# Designing a nanobody against a bacterial sensory box histidine kinase/response regulator

The target is a bacterial sensory box histidine kinase/response regulator, possibly one domain of it: MPNKPLKIMLIDDEDIVGKRLKPALEKTGDLVETFQDGEQALARFNEMPFDIVVTDIRMEKMDGIEILEKVLARSSTTKVIIITGYATVEIAREALSKGAFDFIAKPFKPVDLREIIKRASKELGC

The starting nanobody, numbered sequentially rather than by an antibody scheme: QVQLQESGGGLVQPGGSLRLSCAASGFTGEVILMSWVRQAPGEGREWVSVILRSTGQTYYVDSVKGRFTIARDNVKNTLYLLMDSLKSDDTAVYYCAKLERLPGLPNPEYWGQGTQVTVSS

Predicted complex (target, then binder):
């Protein structure tokens, strides 16, 4: 099949993260929507399907583990990738054991995240 | 059938060193997280260290930082815990645990039988 653009949701309460990552992820033709608020992101997720959700774990109102759980409760096919500046043994284990596709610590290069997304897309059949 | 087997435990004096090994076989999916977990008598389990398959990043509980090193040998399919400057508080049964990615399912976690580490004078 020809390549199909991925629909990617990017959640991070720091505006600059979304501004830097969105164009980097769109270089491959994928469609990226950015959110700074977990509740607004989940409301949007309920309106239309996303292939991949990339979420920061540490946000003021809703953490990324809660987002992971709610996304996976609604979609068995969406791949969730956790990014965080506060990586610990417990957080890494919790995210992955609860079904996150992958986990990556800040700081990271956008190419590192693109490689994870590439692996996730193979499991989606893209 | 998944099998995890720890070895390398024993009795050591404070300040001593040990190397724990975990041999693995039987995985059919990708192992995404490899862990060492310890449990002292009467205590809960404590995740001591993890290594992520995708990035090779390693994480340690604060009490062992600078003293313990997690490492893997992908050729031998073996996970190691290098333990230096051992203290009596490190006395515990040490378990190897590995998380396997299974598409469309919660990722299963497999455990070895454990190896005893005893630090006493």
């Amino acid at each position: 099949m020809p390549n199909k653009p991925l629909k990617i949701m990017l959640i991070d309460d720091e505006d600059i993260v979304g501004k830097r990552l969105k164009p980097a992820l769109e270089k491959t033709g994928d469609l990226v929507e950015t959110f700074q608020d977990g509740e607004q992101a989940l409301a949007r997720f309920n309106e239309m399907p996303f292939d991949i959700v990339v979420t920061d774990i540490r946000m003021e109102k809703m953490d990324g583990i809660e987002i992971l759980e709610k996304v996976l409760a609604r979609s068995s096919t969406t791949k969730v990738i956790i990014i965080t500046g506060y990586a610990t043994v417990e957080i890494a284990r919790e995210a992955l054991s609860k079904g996150a596709f992958d986990f990556i610590a800040k700081p990271f290069k956008p190419v590192d995240l693109r490689e994870i997304i590439k692996r996730a897309s193979k499991e989606l059949g893209c | 059938q998944v099998q995890l087997q720890e070895s390398g435990g024993g009795l050591v004096q404070p300040g001593g060193s040990l190397r724990l090994s975990c041999a693995a076989s039987g995985f059919t999916g990708e192992v995404i997280l490899m862990s060492w977990v310890r449990q002292a008598p009467g205590e809960g389990r404590e995740w001591v260290s993890v290594i992520l398959r995708s990035t090779g990043q390693t994480y340690y509980v604060d009490s062992v930082k600078g003293r313990f090193t997690i490492a893997r040998d992908n050729v031998k399919n073996t996970l190691y815990l290098l333990m230096d400057s051992l203290k009596s508080d490190d006395t515990a049964v040490y378990y190897c645990a590995k998380l396997e990615r299974l598409p469309g399912l919660p990722n299963p976690e497999y455990w070895g039988q454990g190896t005893q580490v005893t630090v006493s004078s």

All structures and outcomes here are computed, not measured, with each effect judged by comparing predicted interfaces.

1. The binder swaps Ile32 to Leu, Gln57 to Glu and Leu102 to Arg, and ranks worse than the start, which remains the incumbent. In CDR1, Ile32 rests against target Leu96, whereas leucine only grazes it and its neighbours. Positions 57 and 102 make little or no contact in either form. Binder Arg101 also loses its hydrogen bond to the target Phe101 backbone and sits near the like-charged target Lys79, which may add to the cost.

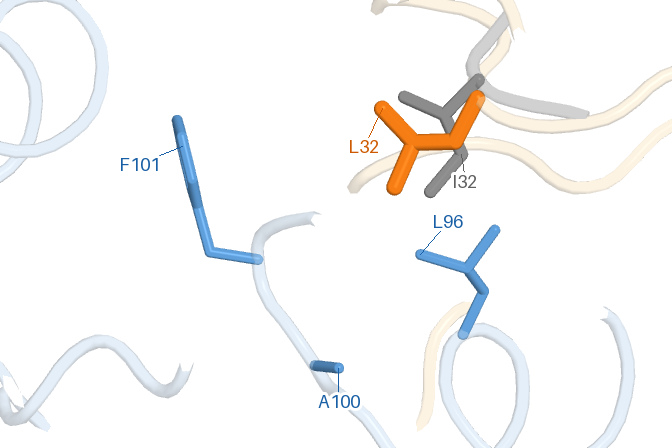
Ile32 to Leu beside target Leu96, Ala100 and Phe101, with the old side chain gray, the new one orange and target residues blue. In every panel, a dashed line is a polar contact in that particular model; the discussion ignores those that don't recur across predictions.

2. Val50 to Ile, Leu52 to Ile, Gln57 to Tyr and Pro103 to Arg are together expected to hurt greatly. In the incumbent, CDR2 residues Val50 and Leu52 lie against target Val89 and Phe103, respectively. Reshaping these hydrophobic side chains may spoil the fit, but the mutant cannot be placed reliably, so the cause stays open.

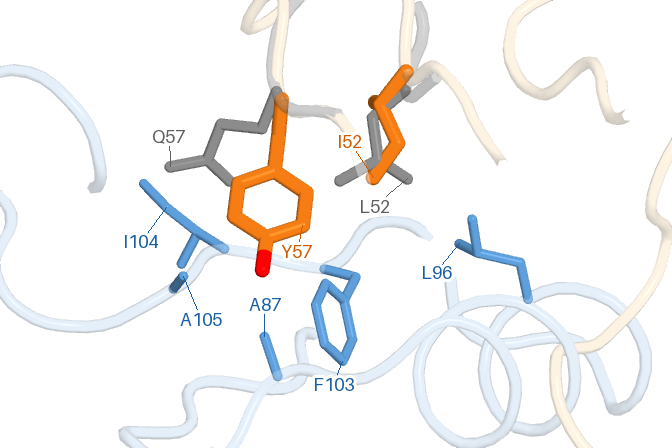
Gln57 to Tyr and Leu52 to Ile, laid onto the incumbent's pose near target Phe103, Ile104 and Ala105.

3. With Leu52 to Lys, Gln57 to Ser and Gly104 to His, the mutant ranks better and becomes the incumbent. Lys52 keeps leucine's contact with target Phe103, while adding a hydrogen bond to that residue's backbone and a salt bridge to target Asp102. A long carbon chain with a charged tip plausibly suits this pairing of aromatic and acidic residues. Ser57 and His104 make no lasting contact, although their share of the gain cannot be separated out.

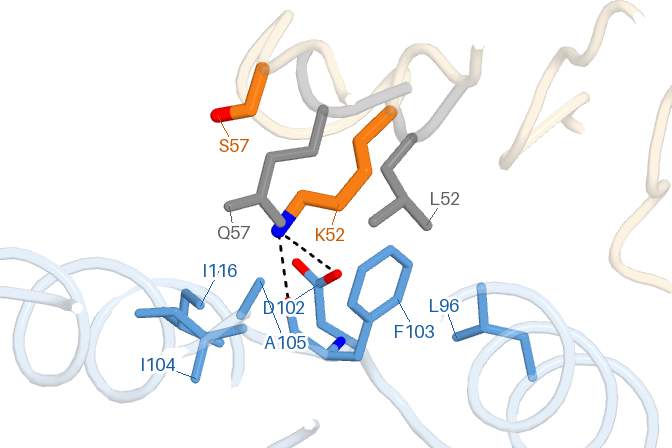
Leu52 to Lys and Gln57 to Ser near target Leu96, Asp102 and Phe103.

4. Ile32 to Val, Leu105 to Asn, Pro106 to Lys and Asn107 to Thr are expected to help, and all four are carried forward. The pose shifts. In CDR3, Leu105 lies against target Lys98 and Gly99, whereas Asn105 meets target Leu72 and hydrogen-bonds to Lys79 and the backbones of Ser76 and Thr78. An amide can both donate and accept hydrogen bonds, which probably suits this loop. Thr107 bonds to the target Ser97 backbone but lacks asparagine's bond to Leu96, while Val32 and Lys106 make little or no contact.

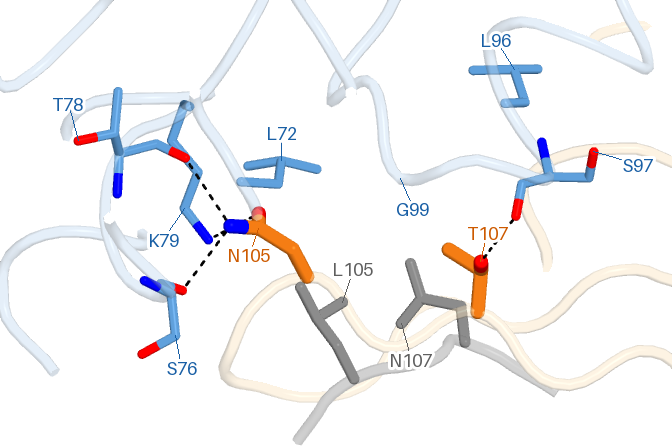
Leu105 to Asn and Asn107 to Thr near target Ser76, Thr78, Lys79 and Ser97, with the old binder laid onto the new pose.

5. Swapping Tyr59 to Val and Arg101 to Trp gives a mutant that ranks far worse. In CDR2, valine still covers target Ala87, Thr88 and Val89 but no longer reaches Phe103. In CDR3, tryptophan spreads over target Gly99 through Phe101 and bonds to Glu123, yet gives up arginine's hydrogen bonds to the Ala100 and Phe101 backbones. Either loss might outweigh the added packing.

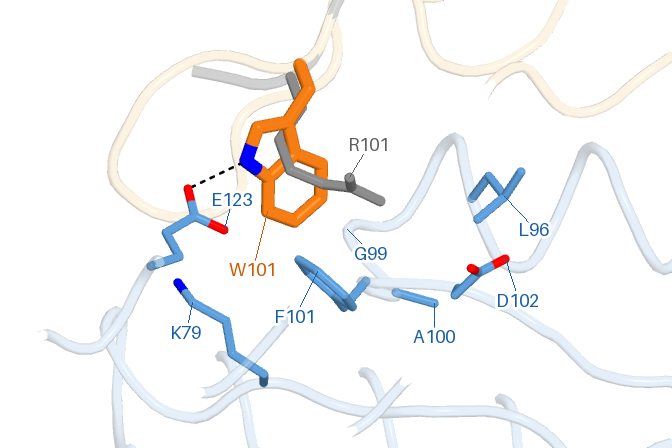
Arg101 to Trp beside target Gly99, Ala100, Phe101 and Glu123.

6. Leu99 to Ile with Asn105 to Arg is expected to hurt badly. Ile99, in CDR3, touches target Leu96 and Ser97 as leucine does. Arg105 bonds to the backbones of target Leu72 and Ser75, abandoning asparagine's hydrogen-bond network. Across the interface, binder Tyr59 and Val61 both lose target Val89, suggesting that the longer side chain may disturb how the whole nanobody sits.

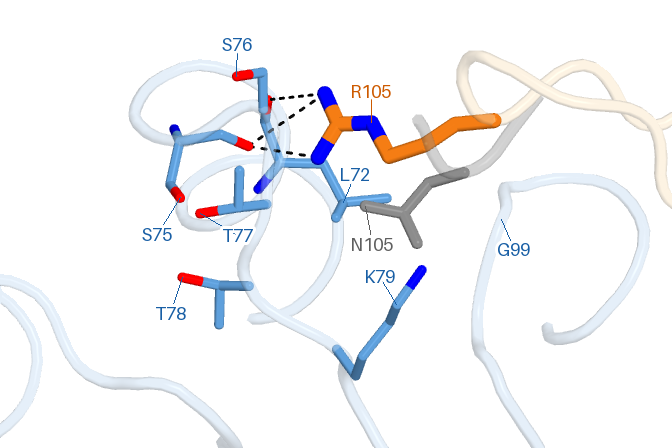
Asn105 to Arg beside target Leu72 and the stretch from Ser75 to Lys79.

7. Met34 to Glu, Lys52 to Leu and His104 to Gly leave the ranking about level, so the incumbent stays. Position 34, in CDR1, has no stable target contact either way. Leu52 keeps target Phe103 but loses the salt bridge and backbone bond, and Gly104 drops the contact histidine now makes with target Ser76. These interactions may be dispensable here, unless Glu34 offsets their loss.

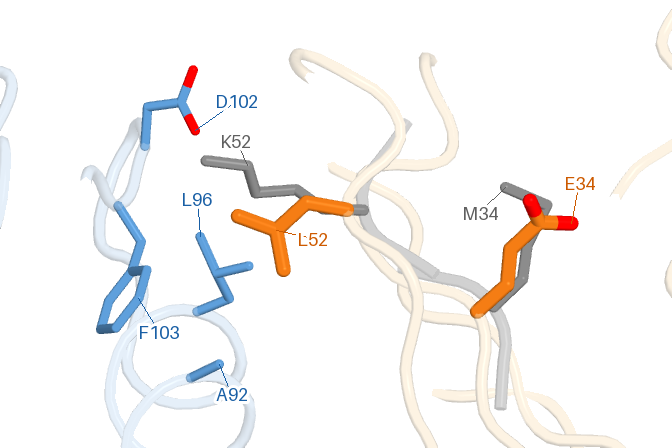
Lys52 to Leu and Met34 to Glu, with target Ala92, Leu96, Asp102 and Phe103.

8. The mutant carrying Ser54 to Phe, Leu99 to Ala and His104 to Tyr ranks far worse. It has no trustworthy pose, so only the old contacts offer clues. Phenylalanine cannot reproduce a serine hydroxyl's bond from CDR2 to target Asp102, alanine offers less surface to target Leu96 and Ser97, and tyrosine adds bulk near target Ser76. Any of these could matter.

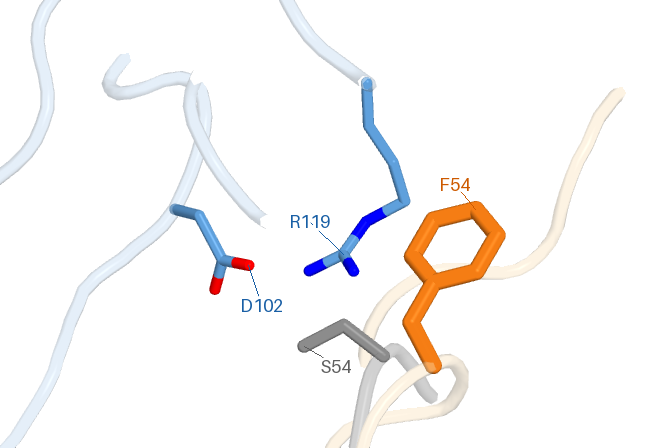
Ser54 to Phe near target Asp102 and Arg119.

9. Arg101 to Thr and Thr107 to Ala are expected to hurt severely. Both original residues tie CDR3 to the target backbone, Arg101 at Ala100 and Phe101, and Thr107 at Ser97. Threonine lacks arginine's reach and alanine has no hydroxyl, so those ties may break, though the predicted complex is too uncertain to show it.

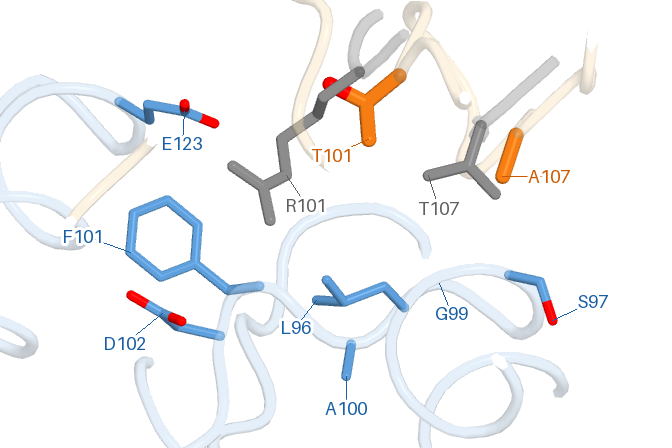
Arg101 to Thr and Thr107 to Ala near target Ser97, Ala100 and Phe101.

10. Combining Val50 to Phe, Arg101 to Tyr and His104 to Thr ranks far worse. Phe50 still meets target Val89, but binder Val61 loses it, perhaps through crowding. Thr104 no longer touches target Ser76. Tyr101 lies against target Phe101 without arginine's backbone bonds, echoing the tryptophan of mutant 5 and suggesting that packing alone is not enough there.

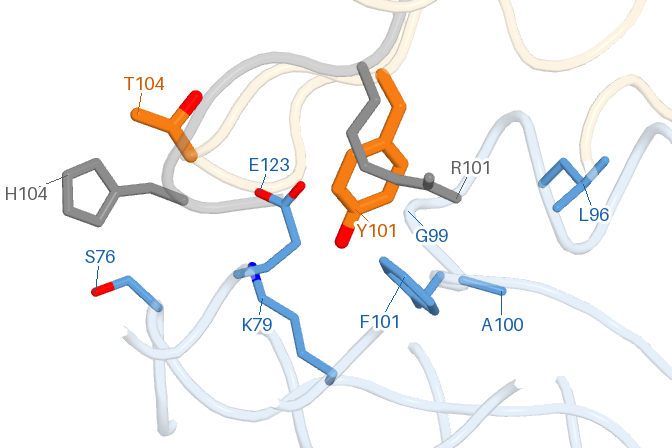
Arg101 to Tyr and His104 to Thr near target Ser76, Ala100 and Phe101.

11. Lys52 to Arg, Ser54 to Trp, Asn105 to Arg and Thr107 to Leu are expected to hurt a great deal. Each swap enlarges a residue that hydrogen-bonds to the target, around Asp102, Ser76 or Ser97. Crowding at these polar sites is a reasonable guess, but no dependable pose emerges to support it.

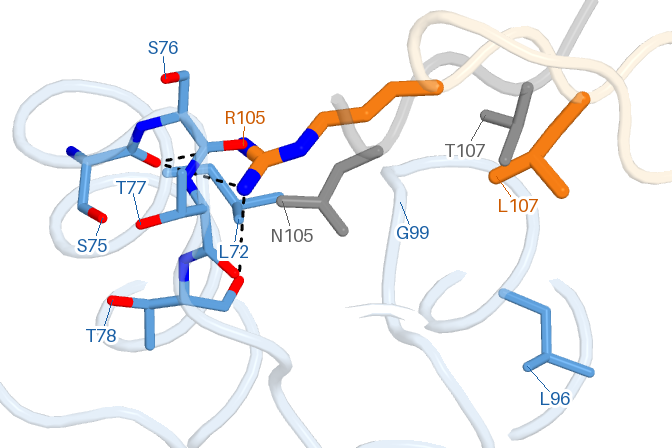
Asn105 to Arg and Thr107 to Leu near target Leu72, Ser76, Leu96 and Gly99.

12. With Lys52 to Ser and Asn105 to Leu, the design ranks far worse. Ser52 touches target Phe103 but makes neither of lysine's polar interactions. Leu105 finds no steady partner, and binder Tyr59 and Val61 slip off target Val89. Since mutant 7 tolerates losing lysine, the missing Asn105 network is the likelier cause, although serine's small size could also count.

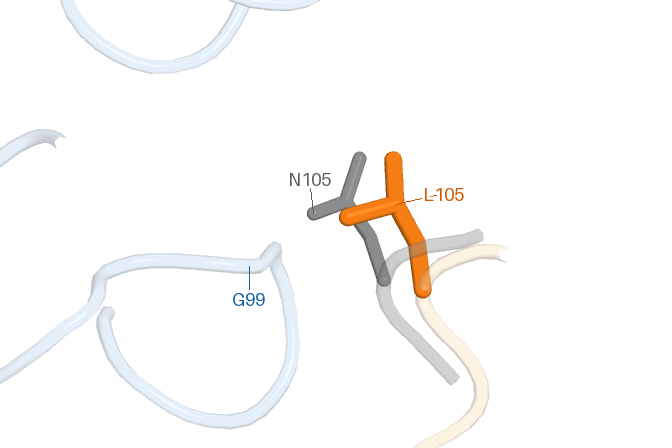
Asn105 to Leu near target Gly99, with the old binder laid onto the new pose.

13. Lys52 to Asp, Ser54 to Asp and Asn105 to Asp together rank worse. The nanobody adopts a different pose, where Asp52, Asp54 and Asp105 form salt bridges with target Lys7, Arg44 and Arg74, respectively, and Asp52 lies near the like-charged target Glu33. Repulsion between the acidic CDR2 and target Asp102 may drive the move. New salt bridges do not guarantee a better design.

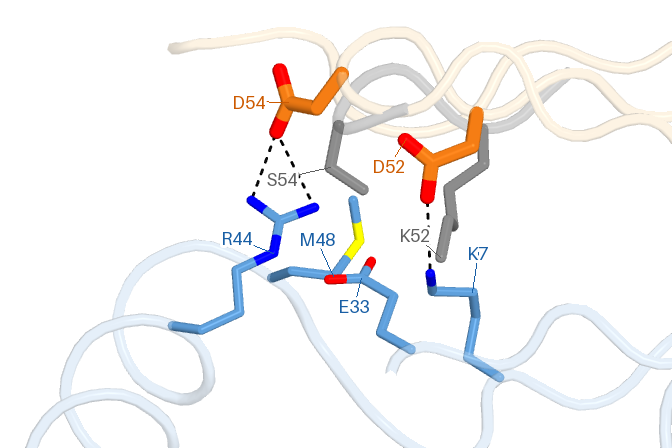
Lys52 to Asp and Ser54 to Asp near target Lys7, Glu33 and Arg44, with the old binder laid onto the new pose.

14. The swaps Tyr59 to Phe, Leu99 to Val, Arg101 to Tyr and His104 to Asp are expected to hurt greatly. The mutant's placement is unreliable. Phe59 retains the ring that lies over target Ala87 through Val89, Val99 is shorter, and Asp104 adds a charge. Losing Arg101's backbone bonds would fit earlier mutants, but no swap is isolated.

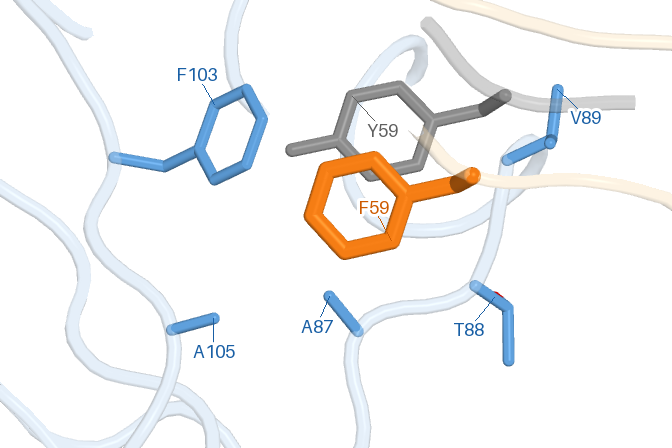
Tyr59 to Phe beside target Ala87, Thr88, Val89 and Phe103.

15. Met34 to Glu with Leu99 to Val ranks better, and both swaps are kept. Glu34, like methionine, makes no stable target contact, and Val99 retains target Ser97 while releasing Leu96. Binder Leu33 gains target Ala92 and binder Thr107 gains target Gly99, though binder Glu109 loses its salt bridge to target Arg93. The smaller valine may let its neighbours settle closer, but the contacts do not clearly explain the gain.

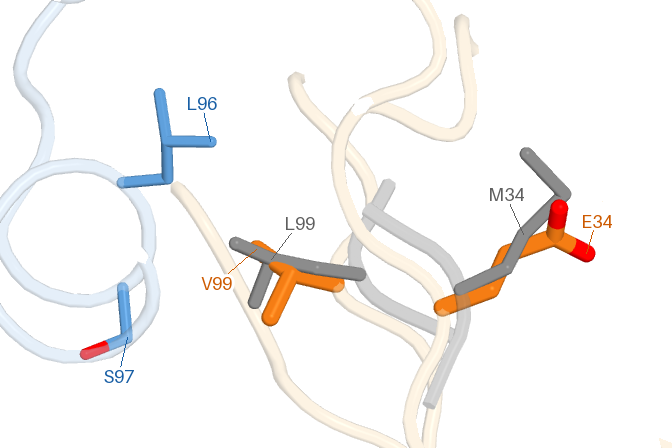
Leu99 to Val and Met34 to Glu, with target Leu96 and Ser97.

The best design overall combines the swaps of mutants 3, 4 and 15, ranks far better than the start and has a confidently predicted interface: QVQLQESGGGLVQPGGSLRLSCAASGFTGEVVLESWVRQAPGEGREWVSVIKRSTGSTYYVDSVKGRFTIARDNVKNTLYLLMDSLKSDDTAVYYCAKVERLPHNKTPEYWGQGTQVTVSS

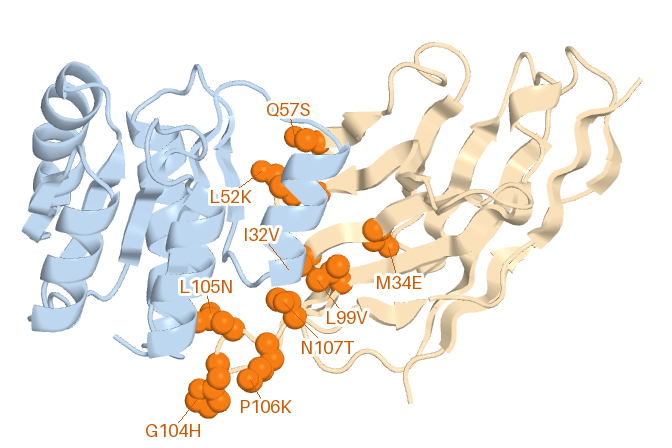
The whole final complex, with the target pale blue, the binder pale orange and side chains that differ from the start as orange spheres.

Against this target, the predictions favor hydrophobic packing flanked by well-placed hydrogen bonds. Binder Leu33 and Trp47 cover the target helix around Ala92, Arg93 and Leu96. Binder Val50, Val61 and Tyr59 gather around target Val89, with the tyrosine also reaching Phe103. In CDR2, the favored side chains are a small hydroxyl at 54, facing target Asp102, and lysine at 52, where leucine also appears tolerable. CDR3 does best with polar residues that engage the target backbone: a long arginine at 101, a compact amide at 105 and threonine at 107. Valine at 99 is favored together with glutamate at 34.

The predictions disfavor mutants that replace Arg101 or Asn105, enlarge positions 50 or 54, make 107 nonpolar, or point acidic residues at target Asp102. Because every mutant combines swaps, each of these single-position preferences remains an inference.